A proline on one of the target's loops sits at the center of this binding site, surrounded by aromatic side chains from a nanobody. The target is a translation elongation factor EFG/EF2 domain-containing protein from the Telluria group, and the binder is a 114-residue VHH. All structures and changes in binding described here are computed, not measured.

Target sequence: MLFYLYMTGTRGVNVPGRCVGEGRFVRQMGPPGRYGVIDLVLEPGEESYGPCVLSWEVSESQIPLIFLDGVISAIKHVMTEDEFAGDHLSNTVIRVVGGAYHQTDSKLSCYAMATALALRAALTNAGLYGPALAAQAGDAPV

Starting binder: DVQLQESGGGLVQAGGSLRLSCAASGSISSLKMMGWWRQAPGKEREFVARITSGGKIHLADSVKGRFTISIDSAENTLALQMNRLKPEDTAVYYCFAQLDSNYWGQGTQVTVSS

Predicted structure:
Amino acid sequence: MLFYLYMTGTRGVNVPGRCVGEGRFVRQMGPPGRYGVIDLVLEPGEESYGPCVLSWEVSESQIPLIFLDGVISAIKHVMTEDEFAGDHLSNTVIRVVGGAYHQTDSKLSCYAMATALALRAALTNAGLYGPALAAQAGDAPV
Amino acid sequence: DVQLQESGGGLVQAGGSLRLSCAASGSISSLKMMGWWRQAPGKEREFVARITSGGKIHLADSVKGRFTISIDSAENTLALQMNRLKPEDTAVYYCFAQLDSNYWGQGTQVTVSS
Repeated sequence: MLFYLYMTGTRGVNVPGRCVGEGRFVRQMGPPGRYGVIDLVLEPGEESYGPCVLSWEVSESQIPLIFLDGVISAIKHVMTEDEFAGDHLSNTVIRVVGGAYHQTDSKLSCYAMATALALRAALTNAGLYGPALAAQAGDAPV
Repeated sequence: DVQLQESGGGLVQAGGSLRLSCAASGSISSLKMMGWWRQAPGKEREFVARITSGGKIHLADSVKGRFTISIDSAENTLALQMNRLKPEDTAVYYCFAQLDSNYWGQGTQVTVSS
């Protein structure tokens, strides 16, 4: 199932190559428990200037669709962070390829937290997220 | 269209150094970033380093402290200085440039002998 993530901005960036990220937000050492696990694969979009697309590739037994809004909210939030290289993703597919839930401990906020962790890791592995190292004096881009 | 040409690859002993260069030609006025990815035999291509048009640098954790990325704006060339090379750094190194699309060079082989 595909969800188009239309975002506004002037500094769209895309993922140049395939990268992965895993997110685990697990707090079960006392009530209330919290549990969210999600696996992401980011890939370049197919051959055009397109939006960022979320591909929901998990079954209800992995991640129930009721948690989708937590996932989308986290994606949008991560793109606002200073560590992100642009102001939105373009021409990129975010694939939800795995995960787990707990029937009583999983909440929307758990998947927001888990998705933010997974997306930051994947974007880091694509060179699109991380603490900015200022260029040294004289090292201007072309 | 952008054309990218890598140079500077070769064979080096572990602990040694190499400097890769990438010359960019064509229309680069809308350039968002340039950088390097690498591909070892039997592995997927992986990120190494990039610099944005705003001068923000990011290095992969595996090369932090050993590799340096820079741009010579007078020559429109991107450089990757690779120090304290390890056998694990053996790969084909690809220059990339991101405008609205991604443009890739042909790649240059780096081989680090133990």

Residues are numbered sequentially along each chain, not by an antibody scheme. The proline, target P16, meets binder W37, F96, N102 and W104. The binder's CDR1 lies against target G12 and V13, its CDR3 reaches target N14 and Y49, and its CDR2 follows the target from T124 to A135. All edits are to the binder, and each variant is built on and compared with the current lead, initially the starting design.

The first variant, K56→W/I57→R, alters CDR2, where K56 rests on target A132 and I57 touches target A135 while pairing its backbone with L133. With these edits, the binder likely ranks far below the current lead. No reliable bound arrangement emerges. The larger side chains may fit poorly against this alanine-rich stretch, but neither can be blamed alone.

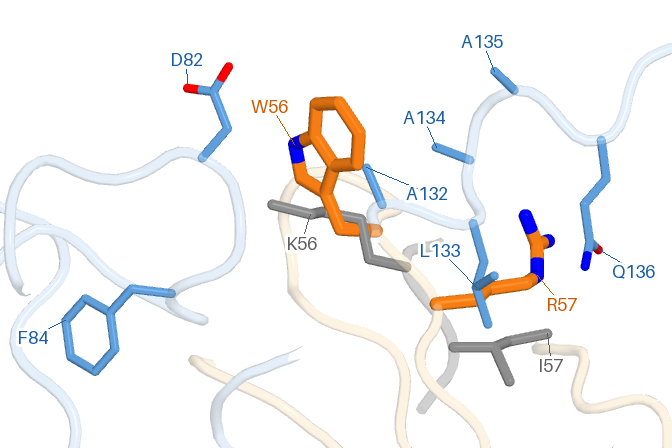
K56→W/I57→R near target A132 to Q136, with old side chains gray, new ones orange and target residues blue. In every panel, a dashed line is a polar contact in that particular model; the text goes by what most predictions agree on, which may be fewer bonds.

K32→D replaces a CDR1 lysine that hydrogen-bonds to the backbone of target G12. Modeling suggests a large loss of affinity, with no dependable placement of the binder. Aspartate cannot donate a hydrogen bond to a backbone carbonyl as lysine can, which may explain the loss.

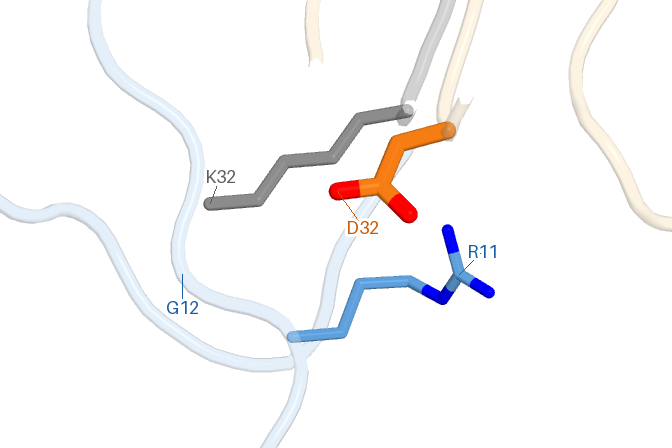
K32→D beside target R11 and G12.

L99→R/D100→G changes CDR3, where L99 has no steady target contact and D100 leans on target Y49. Checked in silico, the pair looks like an upgrade, and it becomes the current lead. R99 only grazes target N14 and Y49, but the G100 backbone hydrogen-bonds to target N14, N91 and the Y49 backbone. Binder Q98 and N102 each give up a bond to target N14. Glycine may let the loop settle closer, although the two edits share the credit.

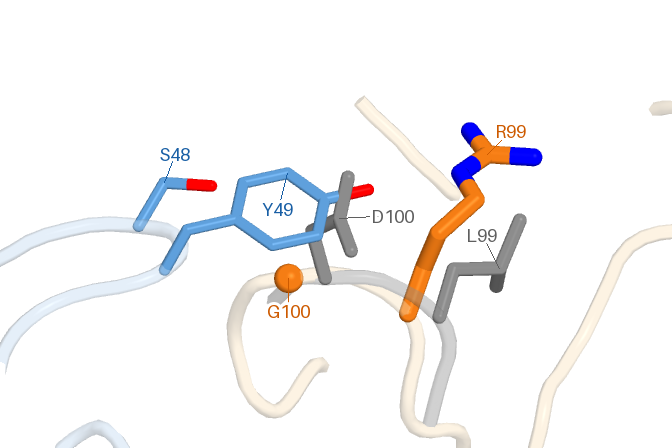
L99→R/D100→G beside target S48 and Y49.

S29→G/I51→F edits a CDR1 and a CDR2 residue, neither in steady contact with the target. The variant likely ranks below the current lead. G29 still makes no contact, F51 brushes target A135 and D139, and binder W37 and I57 lose packing on target G17 and L133, respectively. The cost may arise indirectly, through altered loop shape.

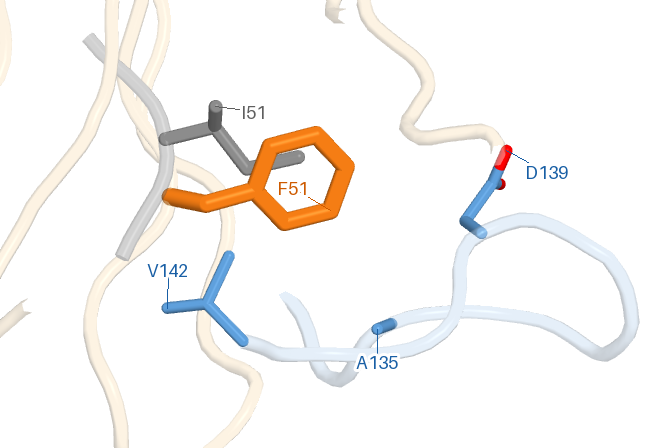
I51→F with target A135, D139 and V142.

H58→L replaces a CDR2 histidine that only skims target G127, Y129, G130 and P131. Modeling suggests a large gain in affinity, and the edit joins R99 and G100 in the current lead. Leucine packs against target G127 and G130, while binder residues 55 to 57 release their contacts with target A132, L133 and A135, including two backbone hydrogen bonds. Glycines leave the target's main chain exposed, and a nonpolar side chain lying snugly there appears to outweigh those losses.

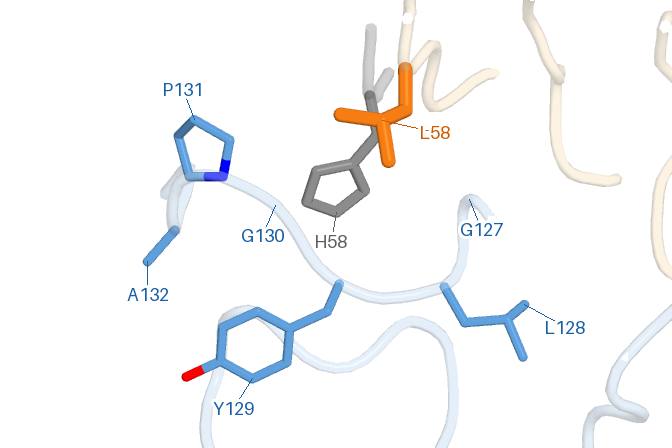
H58→L beside the target loop from G127 to A132.

K32→F/L58→V removes both the lysine bonded to target G12 and the leucine resting on target G127 and G130. In silico, this looks like a severe downgrade. The binder shifts, with F32 against target R11 and V13 and V58 scarcely reaching the glycines. Either the missing hydrogen bond or valine's shorter reach could be responsible.

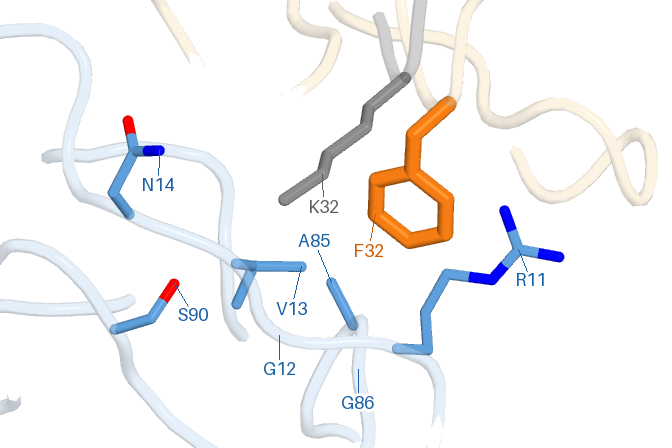
K32→F near target R11, G12 and V13.

G55→L adds a side chain at a CDR2 position that now has no steady target contact. With it, the binder likely ranks below the current lead. Leucine merely brushes target A134, so it may sacrifice glycine's backbone freedom while burying little surface in return.

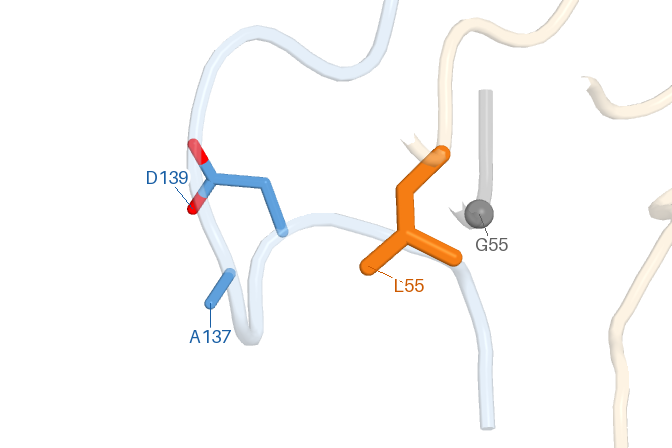
G55→L with target A137 and D139.

L58→F/R99→G changes the leucine on target G127 and G130 and the arginine grazing target N14 and Y49. Modeling suggests that affinity falls sharply. In a shifted complex, F58 packs only on target G127, G99 makes no steady contact, and binder G100 loses its bond to target N91. The ring may fit less well than leucine, but its effect cannot be separated from the loss of arginine.

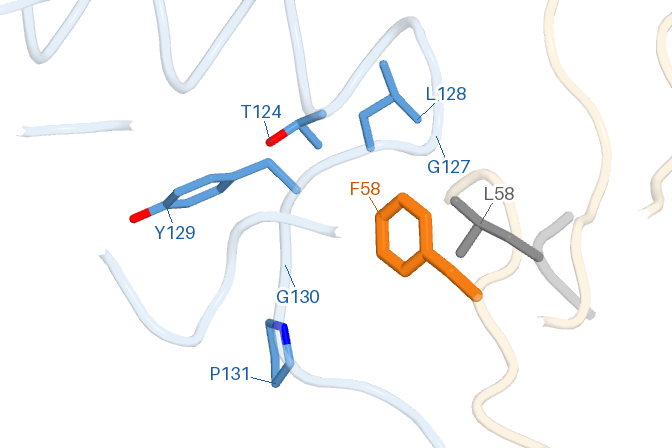
L58→F near target T124, G127 and G130.

I57→S/N102→I replaces an isoleucine lightly touching target Q136 and an asparagine that bonds to the backbone of target V15 while resting on P16. Checked computationally, the pair looks like a major downgrade. S57 hydrogen-bonds to the backbone of target L133 and A134, and I102 packs on target N14 and P16. However, the binder shifts and CDR3 loses bonds to the target backbone at N14, V15 and Y49, probably more than the new contacts repay.

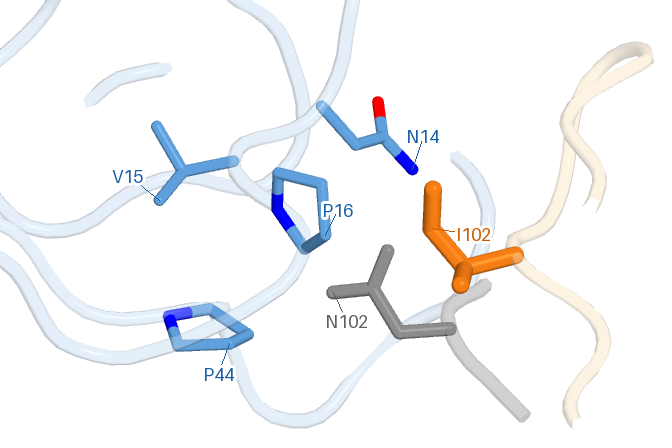
N102→I beside target N14, V15 and P16.

F96→R replaces the CDR3 phenylalanine lying against target P16. This binder likely ranks far below the current lead, and no trustworthy complex is found. Proline packs well on aromatic faces, and burying a charge there instead is probably costly.

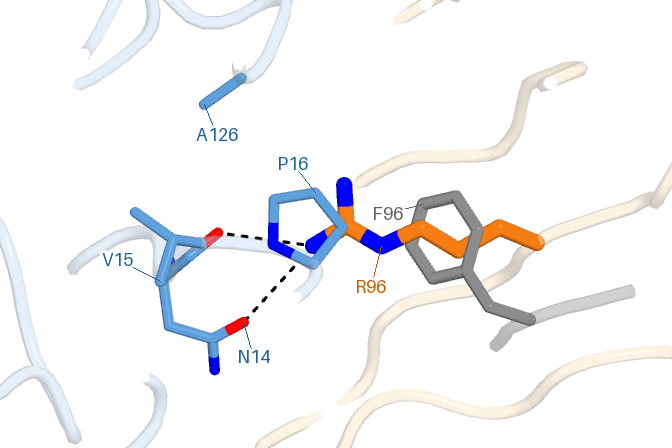
F96→R near target P16 and A126.

N102→R changes the asparagine that contacts target V15 and P16, this time alone. Modeling suggests a steep loss of affinity. There is no reliable bound structure to inspect, but arginine may be too long to reproduce asparagine's close approach to the target backbone.

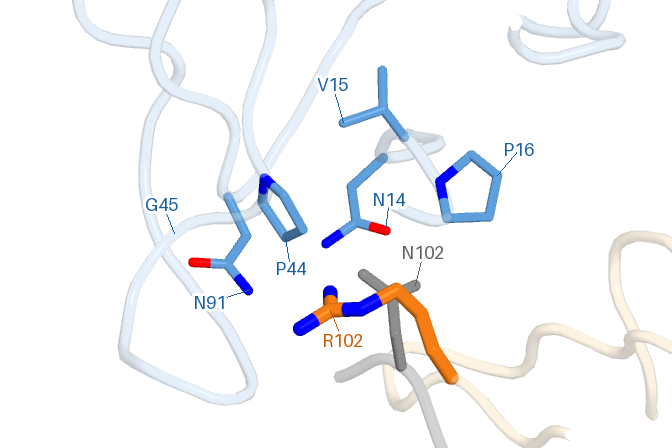
N102→R with target V15, P16 and P44.

G55→K/G100→Q replaces two glycines, the first without steady contact and the second bonded to target N14, Y49 and N91. In silico, the result looks like a wash, and the current lead stays. K55 remains free of the target. Q100 keeps only the bond to target N14 but packs on Y49, while binder N102 loses its packing on target P16. The new packing may offset the losses, so glycine seems not to be essential at position 100.

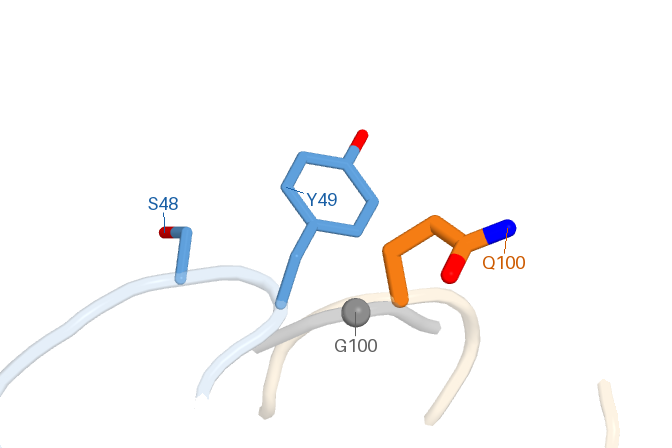
G100→Q beside target S48 and Y49.

G54→R edits another CDR2 glycine with no steady target contact. The variant likely ranks alongside the current lead and is not carried forward. The arginine lies against target R11, where repulsion between like charges may cancel the benefit of added contact.

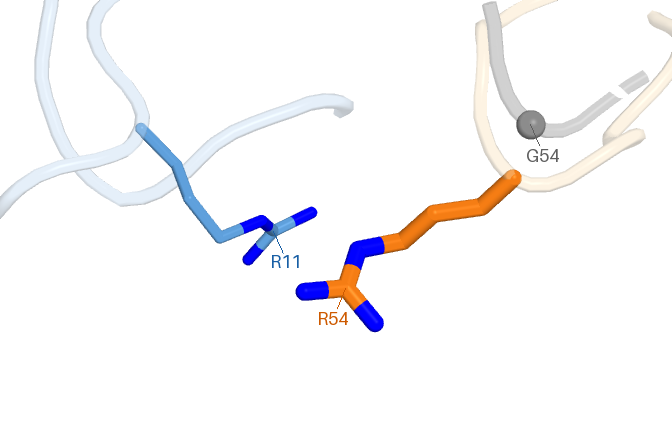
G54→R next to target R11.

I57→N/R99→Y alters two light contacts, those of I57 with target Q136 and of R99 with target N14 and Y49. Modeling suggests much weaker binding. The binder shifts, N57 skims target A135, Y99 finds no steady partner, and binder G100 loses its bonds to target Y49 and N91. Either edit might have unseated the loops.

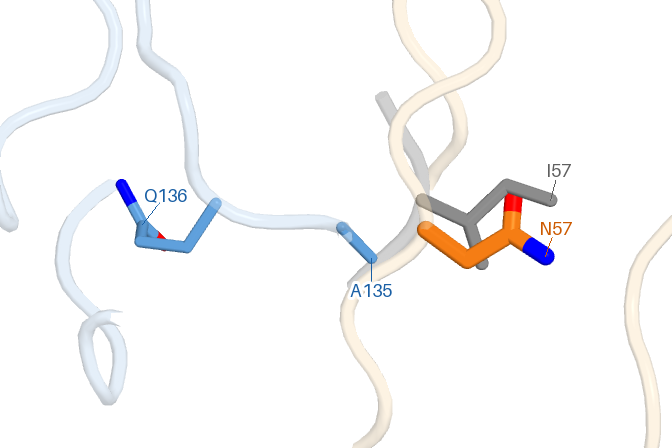
I57→N beside target A135 and Q136.

F96→L/N102→Y changes two residues packed on target P16, the second also bonded to the backbone of target V15. Computationally, this looks like a severe downgrade, with no well-defined binding position. An aromatic ring at 102 apparently cannot stand in for one at 96, though the separate costs are unknown.

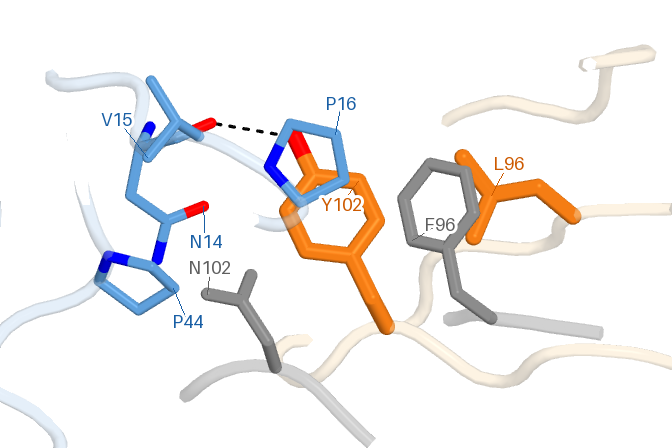
F96→L/N102→Y around target N14, V15 and P16.

N102→S shortens the polar side chain that bonds to target V15 and touches P16. With serine, the binder likely ranks far below the current lead. S102 still touches the proline, and both it and binder Q98 gain hydrogen bonds to target N14, but the bond to target V15 is gone. This suggests that asparagine's reach to that backbone matters more than polarity alone.

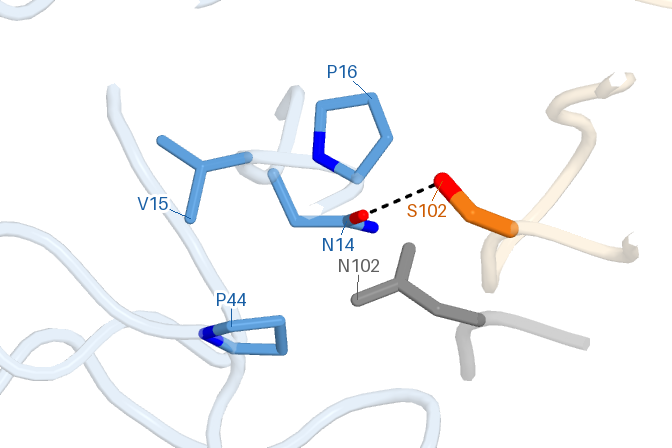
N102→S near target N14, V15 and P16.

R99→Y, now on its own, replaces the arginine grazing target N14 and Y49. Modeling suggests a large drop in affinity. Tyrosine brushes target Y49, and binder G100 loses its bond to target N91. The Q100 variant tolerates losing that bond, so the contacts do not fully explain this result. Arginine may help through its charge or by shaping the loop.

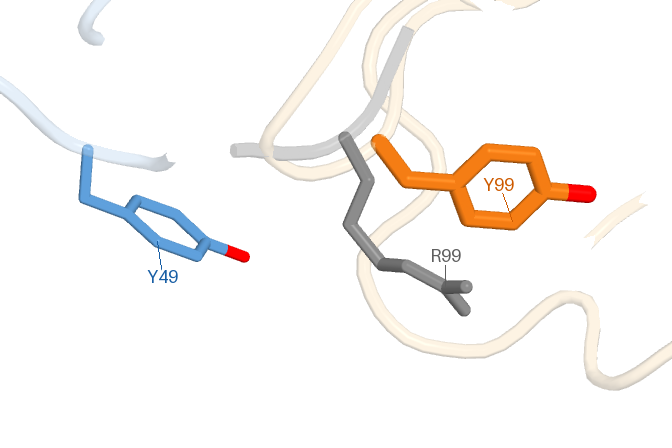
R99→Y beside target Y49.

F96→W enlarges the aromatic ring against target P16. Checked in silico, it looks like a major downgrade. Tryptophan still meets the proline, but binder W37 loses its packing on target G17, L58 its packing on target G130, and G100 its bond to target Y49. The extra bulk probably keeps the surrounding surfaces from closing together.

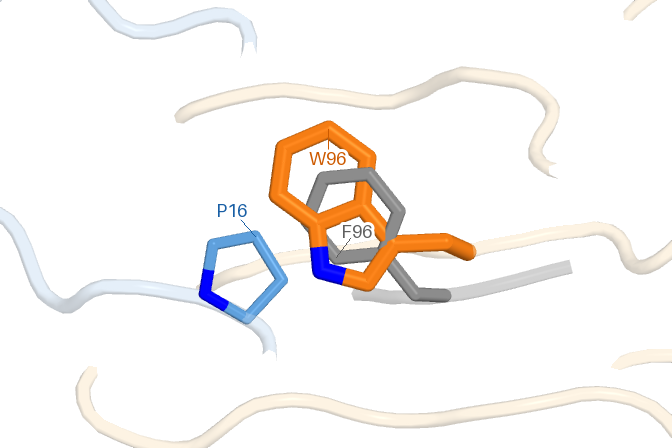
F96→W against target P16.

The best design overall carries H58→L/L99→R/D100→G. It is predicted to bind far better than the starting design, with a confidently modeled interface.

Final binder: DVQLQESGGGLVQAGGSLRLSCAASGSISSLKMMGWWRQAPGKEREFVARITSGGKILLADSVKGRFTISIDSAENTLALQMNRLKPEDTAVYYCFAQRGSNYWGQGTQVTVSS

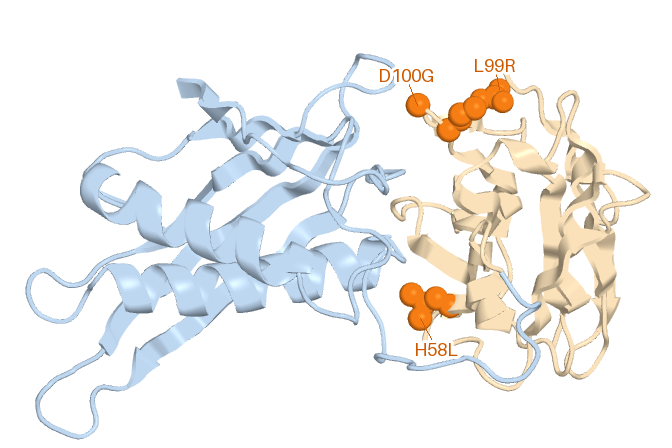
The final complex, with the target pale blue, the binder pale orange and the side chains changed by H58→L/L99→R/D100→G as orange spheres.

The predictions favor a binder that encloses target P16 with aromatic residues and hydrogen-bonds to the backbone nearby. Binder W37, F96 and W104 supply the enclosure, with phenylalanine preferred at 96, while K32, Q98 and N102 reach the backbone of target G12, N14 and V15, respectively. Leucine at binder position 58 best suits the patch at target G127 and G130. In CDR3, arginine is favored at 99, beside a residue at 100 that engages target N14 and Y49, as glycine does and glutamine apparently can. Binder M33, F47 and R50, and the salt bridge from E44 to target R18, complete the modeled interface but are untested by edits, as are W37, Q98 and W104.

The predictions argue against an acid at binder position 32, charge or extra bulk at 96, tyrosine at 99 and every replacement tried at 102. They also show no gain from larger side chains at 54 and 55, or from variants that restore CDR2's backbone pairing with target L133 while disturbing the central contacts.